# A nanobody against the small subunit of a nitrite reductase

The target was the assimilatory nitrite reductase [NAD(P)H] small subunit from Nitrospirota, and the binder was a nanobody of 116 residues.

Target sequence: MEGFLCVAKVEEIPPGQVKLVQVNERAIAVFNVDGRFHAIYNECPHEGGPLHKGRLKGHVVSCPWHDLAFDVRNGQGTDGGGYCVGSYDVRVEDGQIFVGGRRRV

Starting nanobody: QVQLQESGGGLVQPGGSLRLSCAASGDVFSIENVGWYRQSPGKQRELVATINSGGNRAHVYSVKGRFTISRENAKNAWYLQMNSLKPEDTGVYYCHALTRSRRHSWGQGTQVTVSS

Co-folded model of the target and the binder:
């Protein structure tokens, strides 16, 4: 668990829900999709819309401001426009959710 | 084993400040993660802030800009500086440590009450 940082207990984020945390200086959204947790940078690259307030359907969250959509597992835009957000490694240990470093692309 | 002792809780008016302290003893060099949790009556214990051995920190977003977790290595102590306190911050605050061997240690908790 070196480099990982606990951000929540599992029960704090029920399936289909999201928690916003500040990790160092960045806002990180942690999603629970069917019991699996994923972490992405919360600011939509088009004008900073708050992804944690977006509609989550499957693994795809849509920005509430401009409806750009992202796969929460890897931060990649799903619209073919080349947009992405940073994604982060996530581990779950003993009922706790840990966020690690930014994933390499 | 790691033993944790919290201090610094109390009664404070809205807008006030408190600094919580968590002193660790025992196998303190094994600690990889320290967190502050809080529990209001009838609610789940929730994570408020964490700091890992590398100095990375997280805070629940509702305390952004108001609470800061920090570590003082020379004293094996961790702090939660709580500014601009609100009534919704009221609860029992617990220190938690996770060791590299995956052992969890909890303090006994310290009460924070924010009331007029």
């Amino acid at each position: 668990m070196e480099g990982f940082l606990c951000v929540a207990k599992v029960e704090e984020i029920p399936p289909g829900q999201v928690k916003l945390v500040q990790v160092n200086e960045r806002a990180i959204a942690v999603f629970n999709v069917d019991g699996r947790f994923h972490a992405i940078y919360n600011e939509c690259p088009h004008e900073g819309g708050p992804l944690h307030k977006g509609r989550l359907k499957g693994h795809v969250v849509s920005c509430p401001w401009h409806d750009l959509a992202f796969d929460v597992r890897n931060g990649q835009g799903t619209d073919g426009g080349g947009y992405c957000v940073g994604s982060y490694d996530v581990r779950v240990e003993d009922g706790q959710i840990f966020v690690g470093g930014r994933r390499r692309v | 084993q790691v033993q944790l002792q919290e201090s610094g809780g109390g009664l404070v008016q809205p807008g006030g400040s408190l600094r919580l302290s968590c002193a660790a003893s025992g196998d303190v060099f094994s600690i990889e993660n320290v967190g502050w949790y809080r529990q209001s009556p009838g609610k789940q214990r929730e994570l408020v802030a964490t700091i890992n051995s590398g100095g990375n920190r997280a805070h629940v977003y509702s305390v952004k800009g108001r609470f800061t977790i920090s570590r003082e290595n020379a004293k094996n102590a961790w702090y939660l500086q709580m500014n601009s306190l609100k009534p919704e911050d009221t609860g029992v605050y617990y220190c938690h440590a996770l060791t590299r061997s995956r052992r969890h240690s909890w303090g006994q908790g310290t009460q924070v009450t924010v009331s007029s």

Every structure and binding effect described here was computed, and none was measured. Residues are numbered sequentially along each chain, without an antibody numbering scheme.

In the starting model, the nanobody's R57, H59 and Y61 made backbone-to-backbone hydrogen bonds with target N24, Q22 and L20, respectively. Its N33, T50 and N52 hydrogen-bonded to the target backbone at F4 and C6, while framework residues Y37, Q44 and L47 lay against the stretch from target C6 to E12. CDR3 reached target F98 and E93.

Each mutant carried one mutation in the nanobody and was compared with its parent, the best design up to that point.

## CDR1 and CDR3 around target F4, F98 and E93

N33Y replaced a CDR1 asparagine that hydrogen-bonded to the backbone of target F4. For this mutant, predicted binding was far lower. The tyrosine only grazed target C6, and the bond to F4 was gone. Its large ring may have been hard to fit so close to the target's main chain.

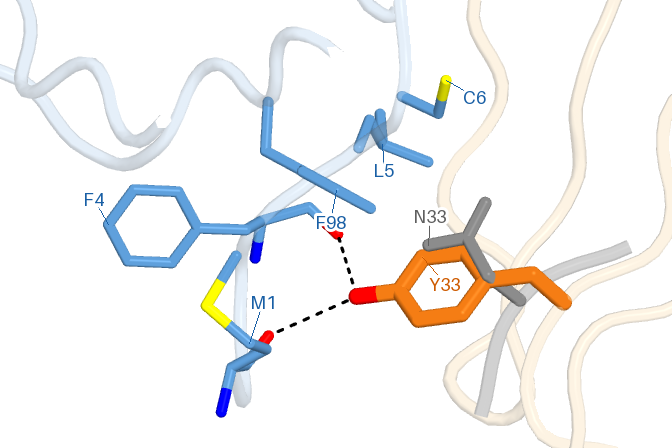
N33Y near target F4, L5, C6 and F98, with the old side chain in gray, the new one in orange and target residues in blue. The close-ups each come from a single predicted structure, whose polar contacts are dashed; some don't hold up in repeat predictions, and the text doesn't count them.

R102H changed the CDR3 arginine that formed a salt bridge with target E93. Against the target, this mutant was predicted to perform on par with the parent, and it was not kept. The histidine just brushed target M1, E93 and D94. Elsewhere, the nanobody's N33 gained a hydrogen bond to the backbone of target C6, and its H104 packed against target D94. Either the salt bridge contributed little or these contacts made up for it.

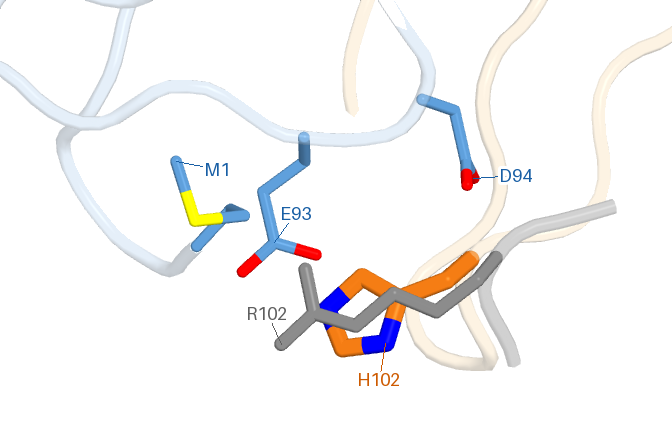
R102H with target M1, E93 and D94.

L98R put a charge in place of a CDR3 leucine that rested against target F98. The mutation was predicted to impair binding severely. No reliable bound arrangement emerged, so there were no new contacts to inspect. Leucine is a natural partner for a phenyl ring, whereas arginine's charged tip is costly to shield from water, which may explain the loss.

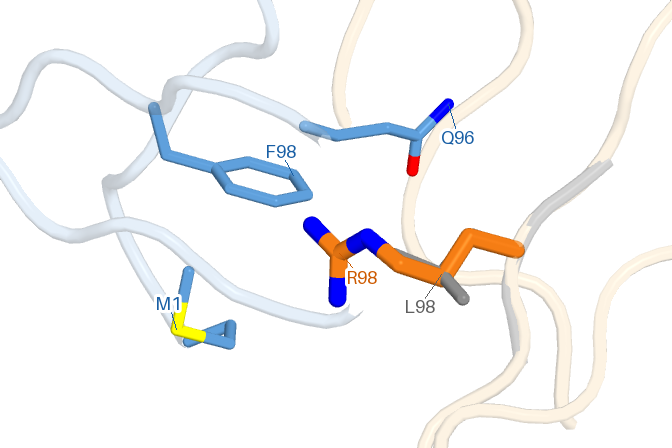
L98R overlaid on the parent's pose, with target M1, Q96 and F98.

## CDR2 and position 33 around target L5

R57L altered a CDR2 residue whose backbone hydrogen-bonded to target N24. Relative to the parent, the mutant was expected to bind far worse, and its placement on the target was uncertain. Leucine has the same backbone groups, so the contacts did not explain this. A polar or positive side chain may have suited the loop's surroundings better.

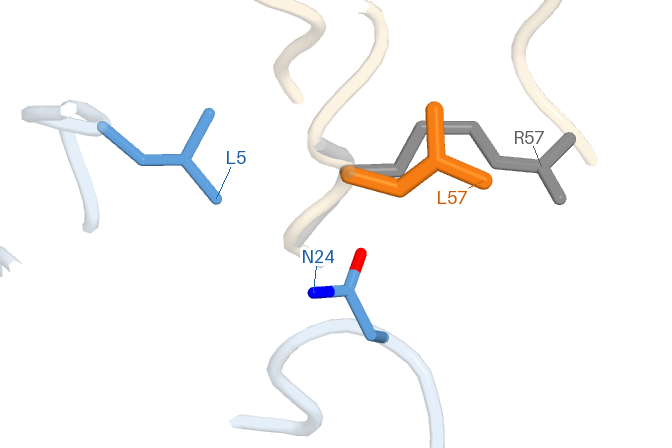
R57L overlaid on the parent's pose, with target L5 and N24.

N33D swapped the amide that bonded to the backbone of target F4 for a carboxylate of almost the same shape. Computed binding was far lower, and the model settled on no dependable complex. Aspartate cannot donate a hydrogen bond as asparagine does, and its negative charge was probably unwelcome near backbone carbonyls and nonpolar side chains.

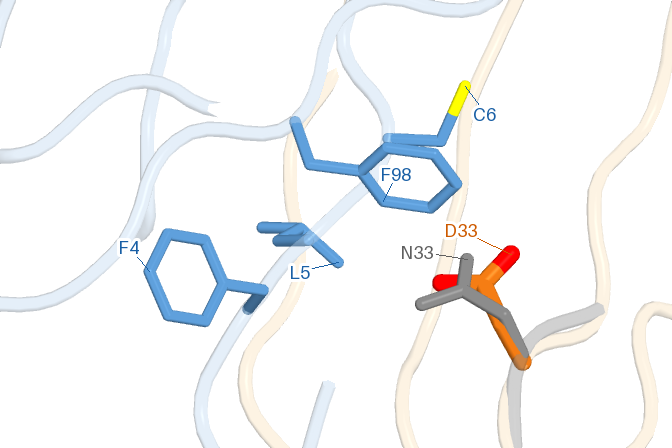
N33D overlaid on the parent's pose, with target F4, L5, C6 and F98.

I51V shortened a CDR2 isoleucine that made only glancing contact with target L5. The mutant was predicted to perform far worse than the parent and could not be placed with confidence. So slight a contact hardly accounted for this. Isoleucine here usually points into a nanobody's core, so the missing carbon may have helped to support CDR2.

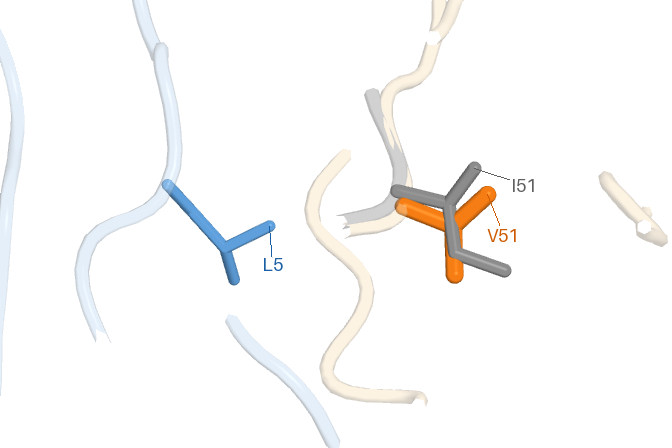
I51V with target L5.

N33F exchanged the asparagine bonded to target F4 for a phenyl ring. This was predicted to weaken binding greatly, and no convincing pose was found. Together with N33Y, it suggested that a rigid six-membered ring fitted this site poorly, with or without a hydroxyl group.

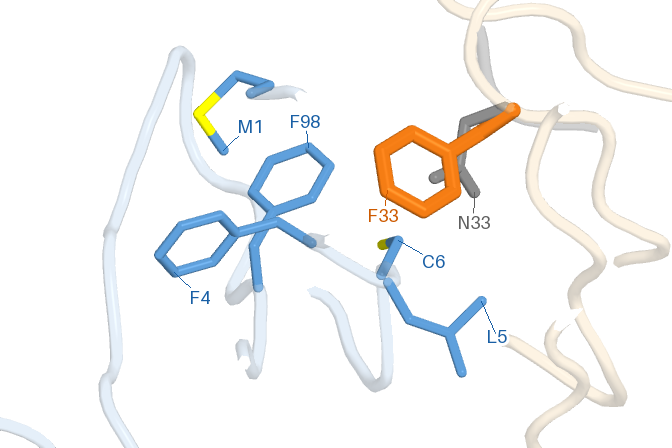
N33F overlaid on the parent's pose, with target M1, F4, L5, C6 and F98.

N33H gave the same position an imidazole in place of the amide bonded to target F4. Relative to the parent, this mutant was predicted to bind better, and it became the new parent. H33 gave up the bond to F4 and packed against target F98, while the nanobody's Q44 gained a hydrogen bond to the backbone of target E11. Histidine is smaller than phenylalanine or tyrosine and usually uncharged, so it probably added packing without crowding the site.

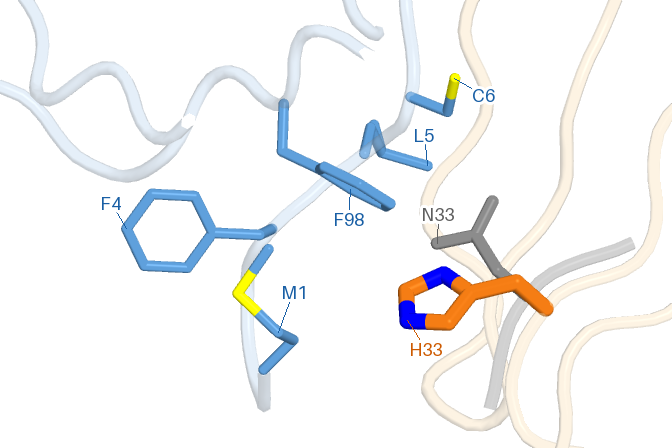
N33H with target M1, F4, L5, C6 and F98.

## The CDR1 periphery and the strands flanking CDR2

F29S removed a CDR1 ring that had no lasting contact with the target. Predicted binding held steady, and the parent was retained. The serine made no stable contact either, consistent with a position outside the interface. A hydrogen bond between the nanobody's H104 and target D94 disappeared at no evident cost.

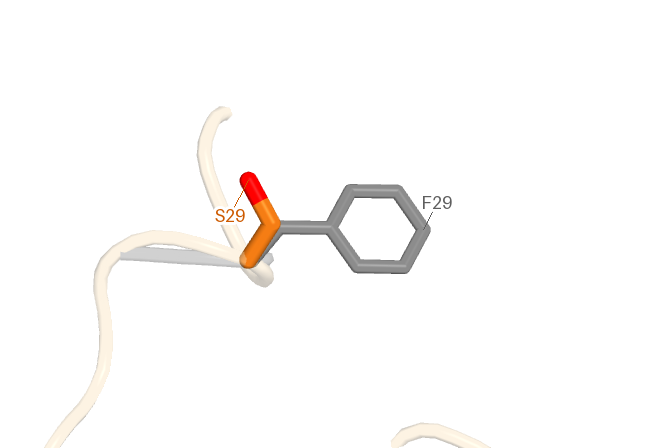
F29S, with no target residue close enough to be drawn.

A58L enlarged a CDR2 alanine that was tucked against target L5 and V23. The mutant was expected to perform far worse than the parent, and it yielded no trustworthy pose. Although the site was hydrophobic, a methyl group may already have filled it. Leucine could then have pushed apart the backbone pairing on either side.

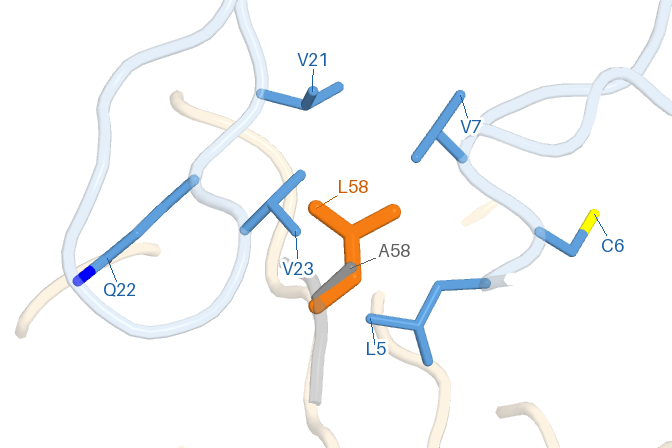
A58L overlaid on the parent's pose, with target L5, C6, V7, V21, Q22 and V23.

H59I changed the CDR2 residue whose backbone paired with that of target Q22. The mutation was predicted to impair binding heavily. The pairing survived, but the nanobody lost Y61's packing on target V21, Q44's bond to target E11 and H104's bond to target D94. These scattered losses hinted that the branched side chain shifted how the whole nanobody sat.

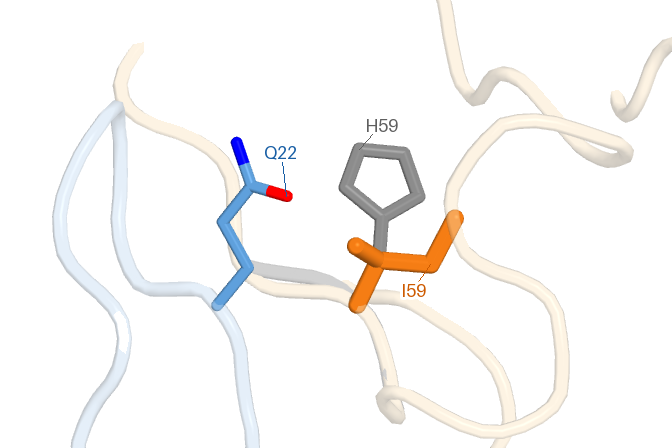
H59I with target Q22.

T50A trimmed a CDR2 threonine that packed against target C6 and hydrogen-bonded to its backbone. Relative to the parent, the mutant was predicted to bind better, so it was carried forward, with N33H, as the next parent. A50 touched target L5 and C6 only lightly, but the nanobody's H33 now packed on both and hydrogen-bonded to the C6 backbone. The smaller residue seemed to have made room for the histidine to take over the threonine's job.

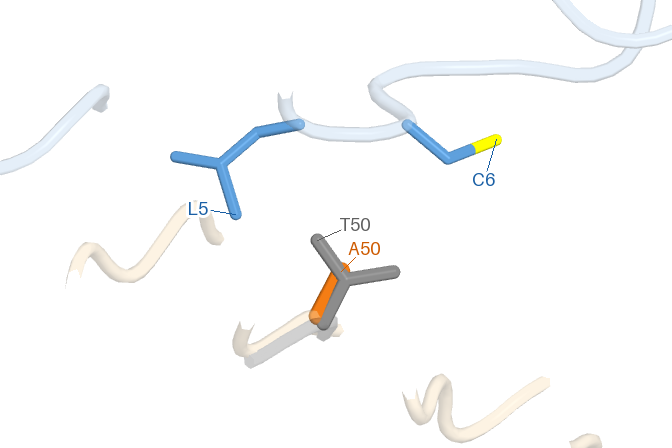
T50A with target L5 and C6.

## CDR1 and the turn of CDR2

F29S was tried again in this parent, where the phenylalanine still had no persistent target contact. Computed binding was once more about level, and the mutation was left out. The serine also stayed clear of the target, so in two backgrounds the ring appeared dispensable.

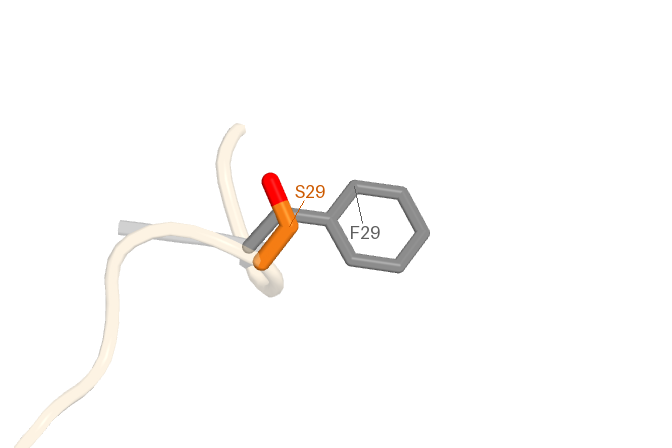
F29S in the N33H/T50A parent, with no target residue near enough to be shown.

H33M replaced the histidine that packed on target L5, C6 and F98 and bonded to the C6 backbone. The mutant was predicted to perform on par with the parent, which was kept. Methionine packed on the same residues without the hydrogen bond, and the nanobody's L47 gained contact with target A8. A snug, uncharged fit therefore seemed to matter more than that bond, with methionine probably flexing into a space that suited the larger rings poorly.

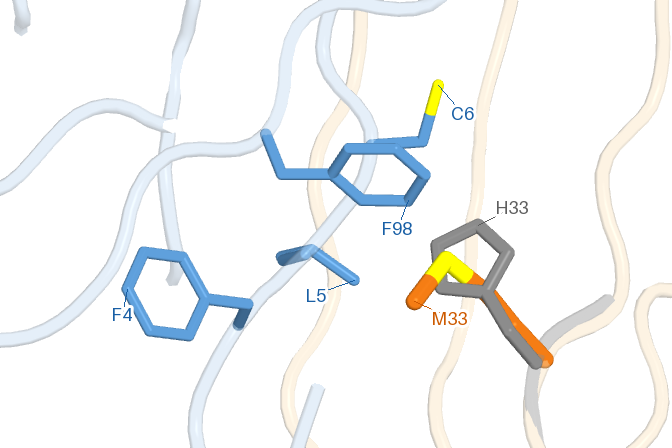
H33M with target F4, L5, C6 and F98.

V28T introduced a hydroxyl at a CDR1 position with no consistent target contact. It was predicted to make no real difference to binding and was not adopted. The threonine likewise stayed off the interface, although the nanobody's Q44 picked up packing on target E12. A swap of similar shape away from the target probably had little to disturb.

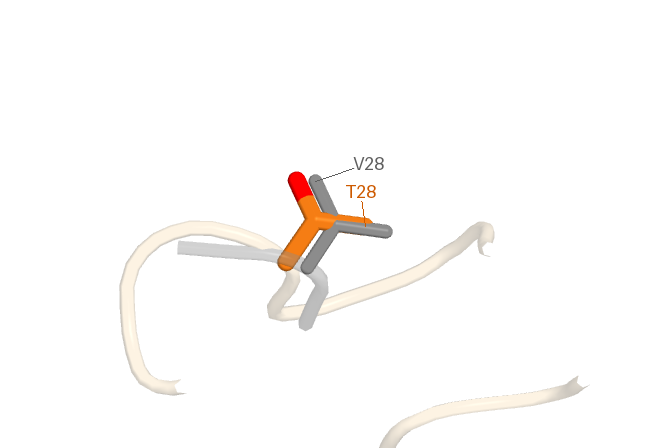
V28T, with no target residue within drawing range.

N52S shortened a CDR2 asparagine that hydrogen-bonded to the backbone of target F4 and packed on target L5. Relative to the parent, the mutant was expected to bind worse. Serine scarcely reached either residue. The nanobody's H33 moved its hydrogen bond from target C6 to F4 and stopped packing on C6, while its N56 lost contact with target L5. The longer amide had apparently held this cluster together.

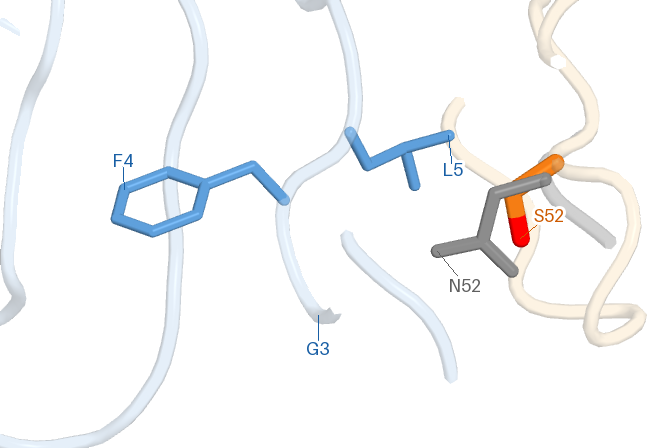
N52S with target G3, F4 and L5.

R57K substituted lysine for the arginine whose backbone bonded to target N24. Predicted binding was about unchanged, and the parent stood. Lysine preserved the same backbone bonds. Set beside R57L, this suggested that the position favored a long, positive or at least polar side chain, without needing arginine itself.

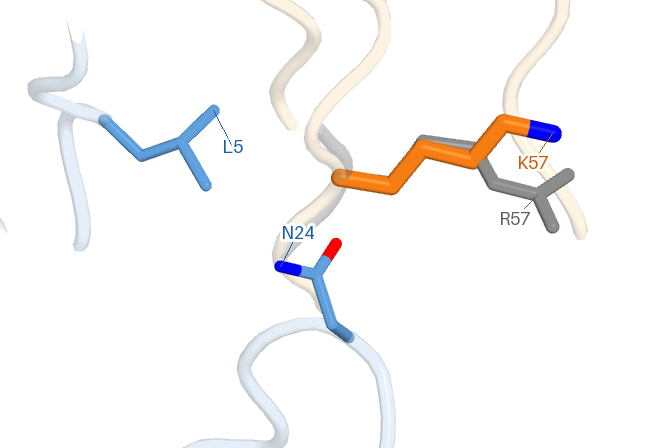
R57K with target L5 and N24.

## The whole interface

The best design carried N33H and T50A. It was predicted to bind far better than the starting nanobody, and its interface was modelled with confidence.

Final nanobody: QVQLQESGGGLVQPGGSLRLSCAASGDVFSIEHVGWYRQSPGKQRELVAAINSGGNRAHVYSVKGRFTISRENAKNAWYLQMNSLKPEDTGVYYCHALTRSRRHSWGQGTQVTVSS

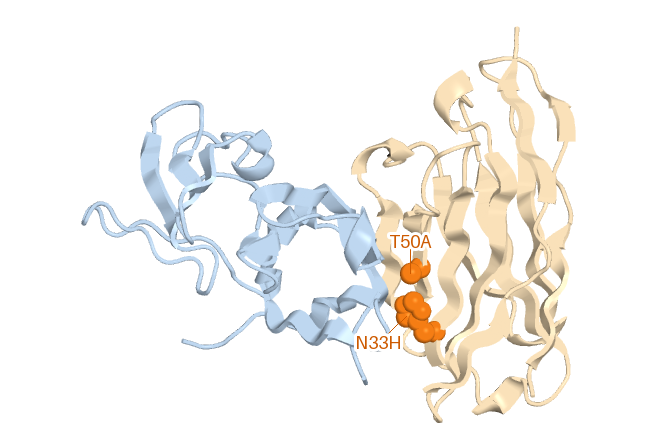
The final complex, with the target in pale blue, the nanobody in pale orange and the side chains that differ from the start as orange spheres.

The predictions favored a close fit around target L5, C6 and F98. At nanobody position 33, that meant histidine, or methionine in the A50 background, and not phenylalanine, tyrosine or aspartate. Alongside H33, alanine was preferred to threonine at 50. Asparagine at 52 reached the target's F4 backbone where serine fell short, and nonpolar leucine at 98 suited target F98 far better than arginine.

The other anchor was the backbone pairing of nanobody positions 57, 59 and 61 with target N24, Q22 and L20. Here the models favored arginine or lysine at 57, a small alanine at 58 and histidine at 59, with isoleucine kept at nearby 51. Nanobody positions 28, 29 and 102 tolerated the mutations tried, while the framework side chains at the interface went untested. Overall, the predictions favored leaving the paired backbones room to meet and keeping excess bulk and charge away from the target's L5, C6 and F98 patch.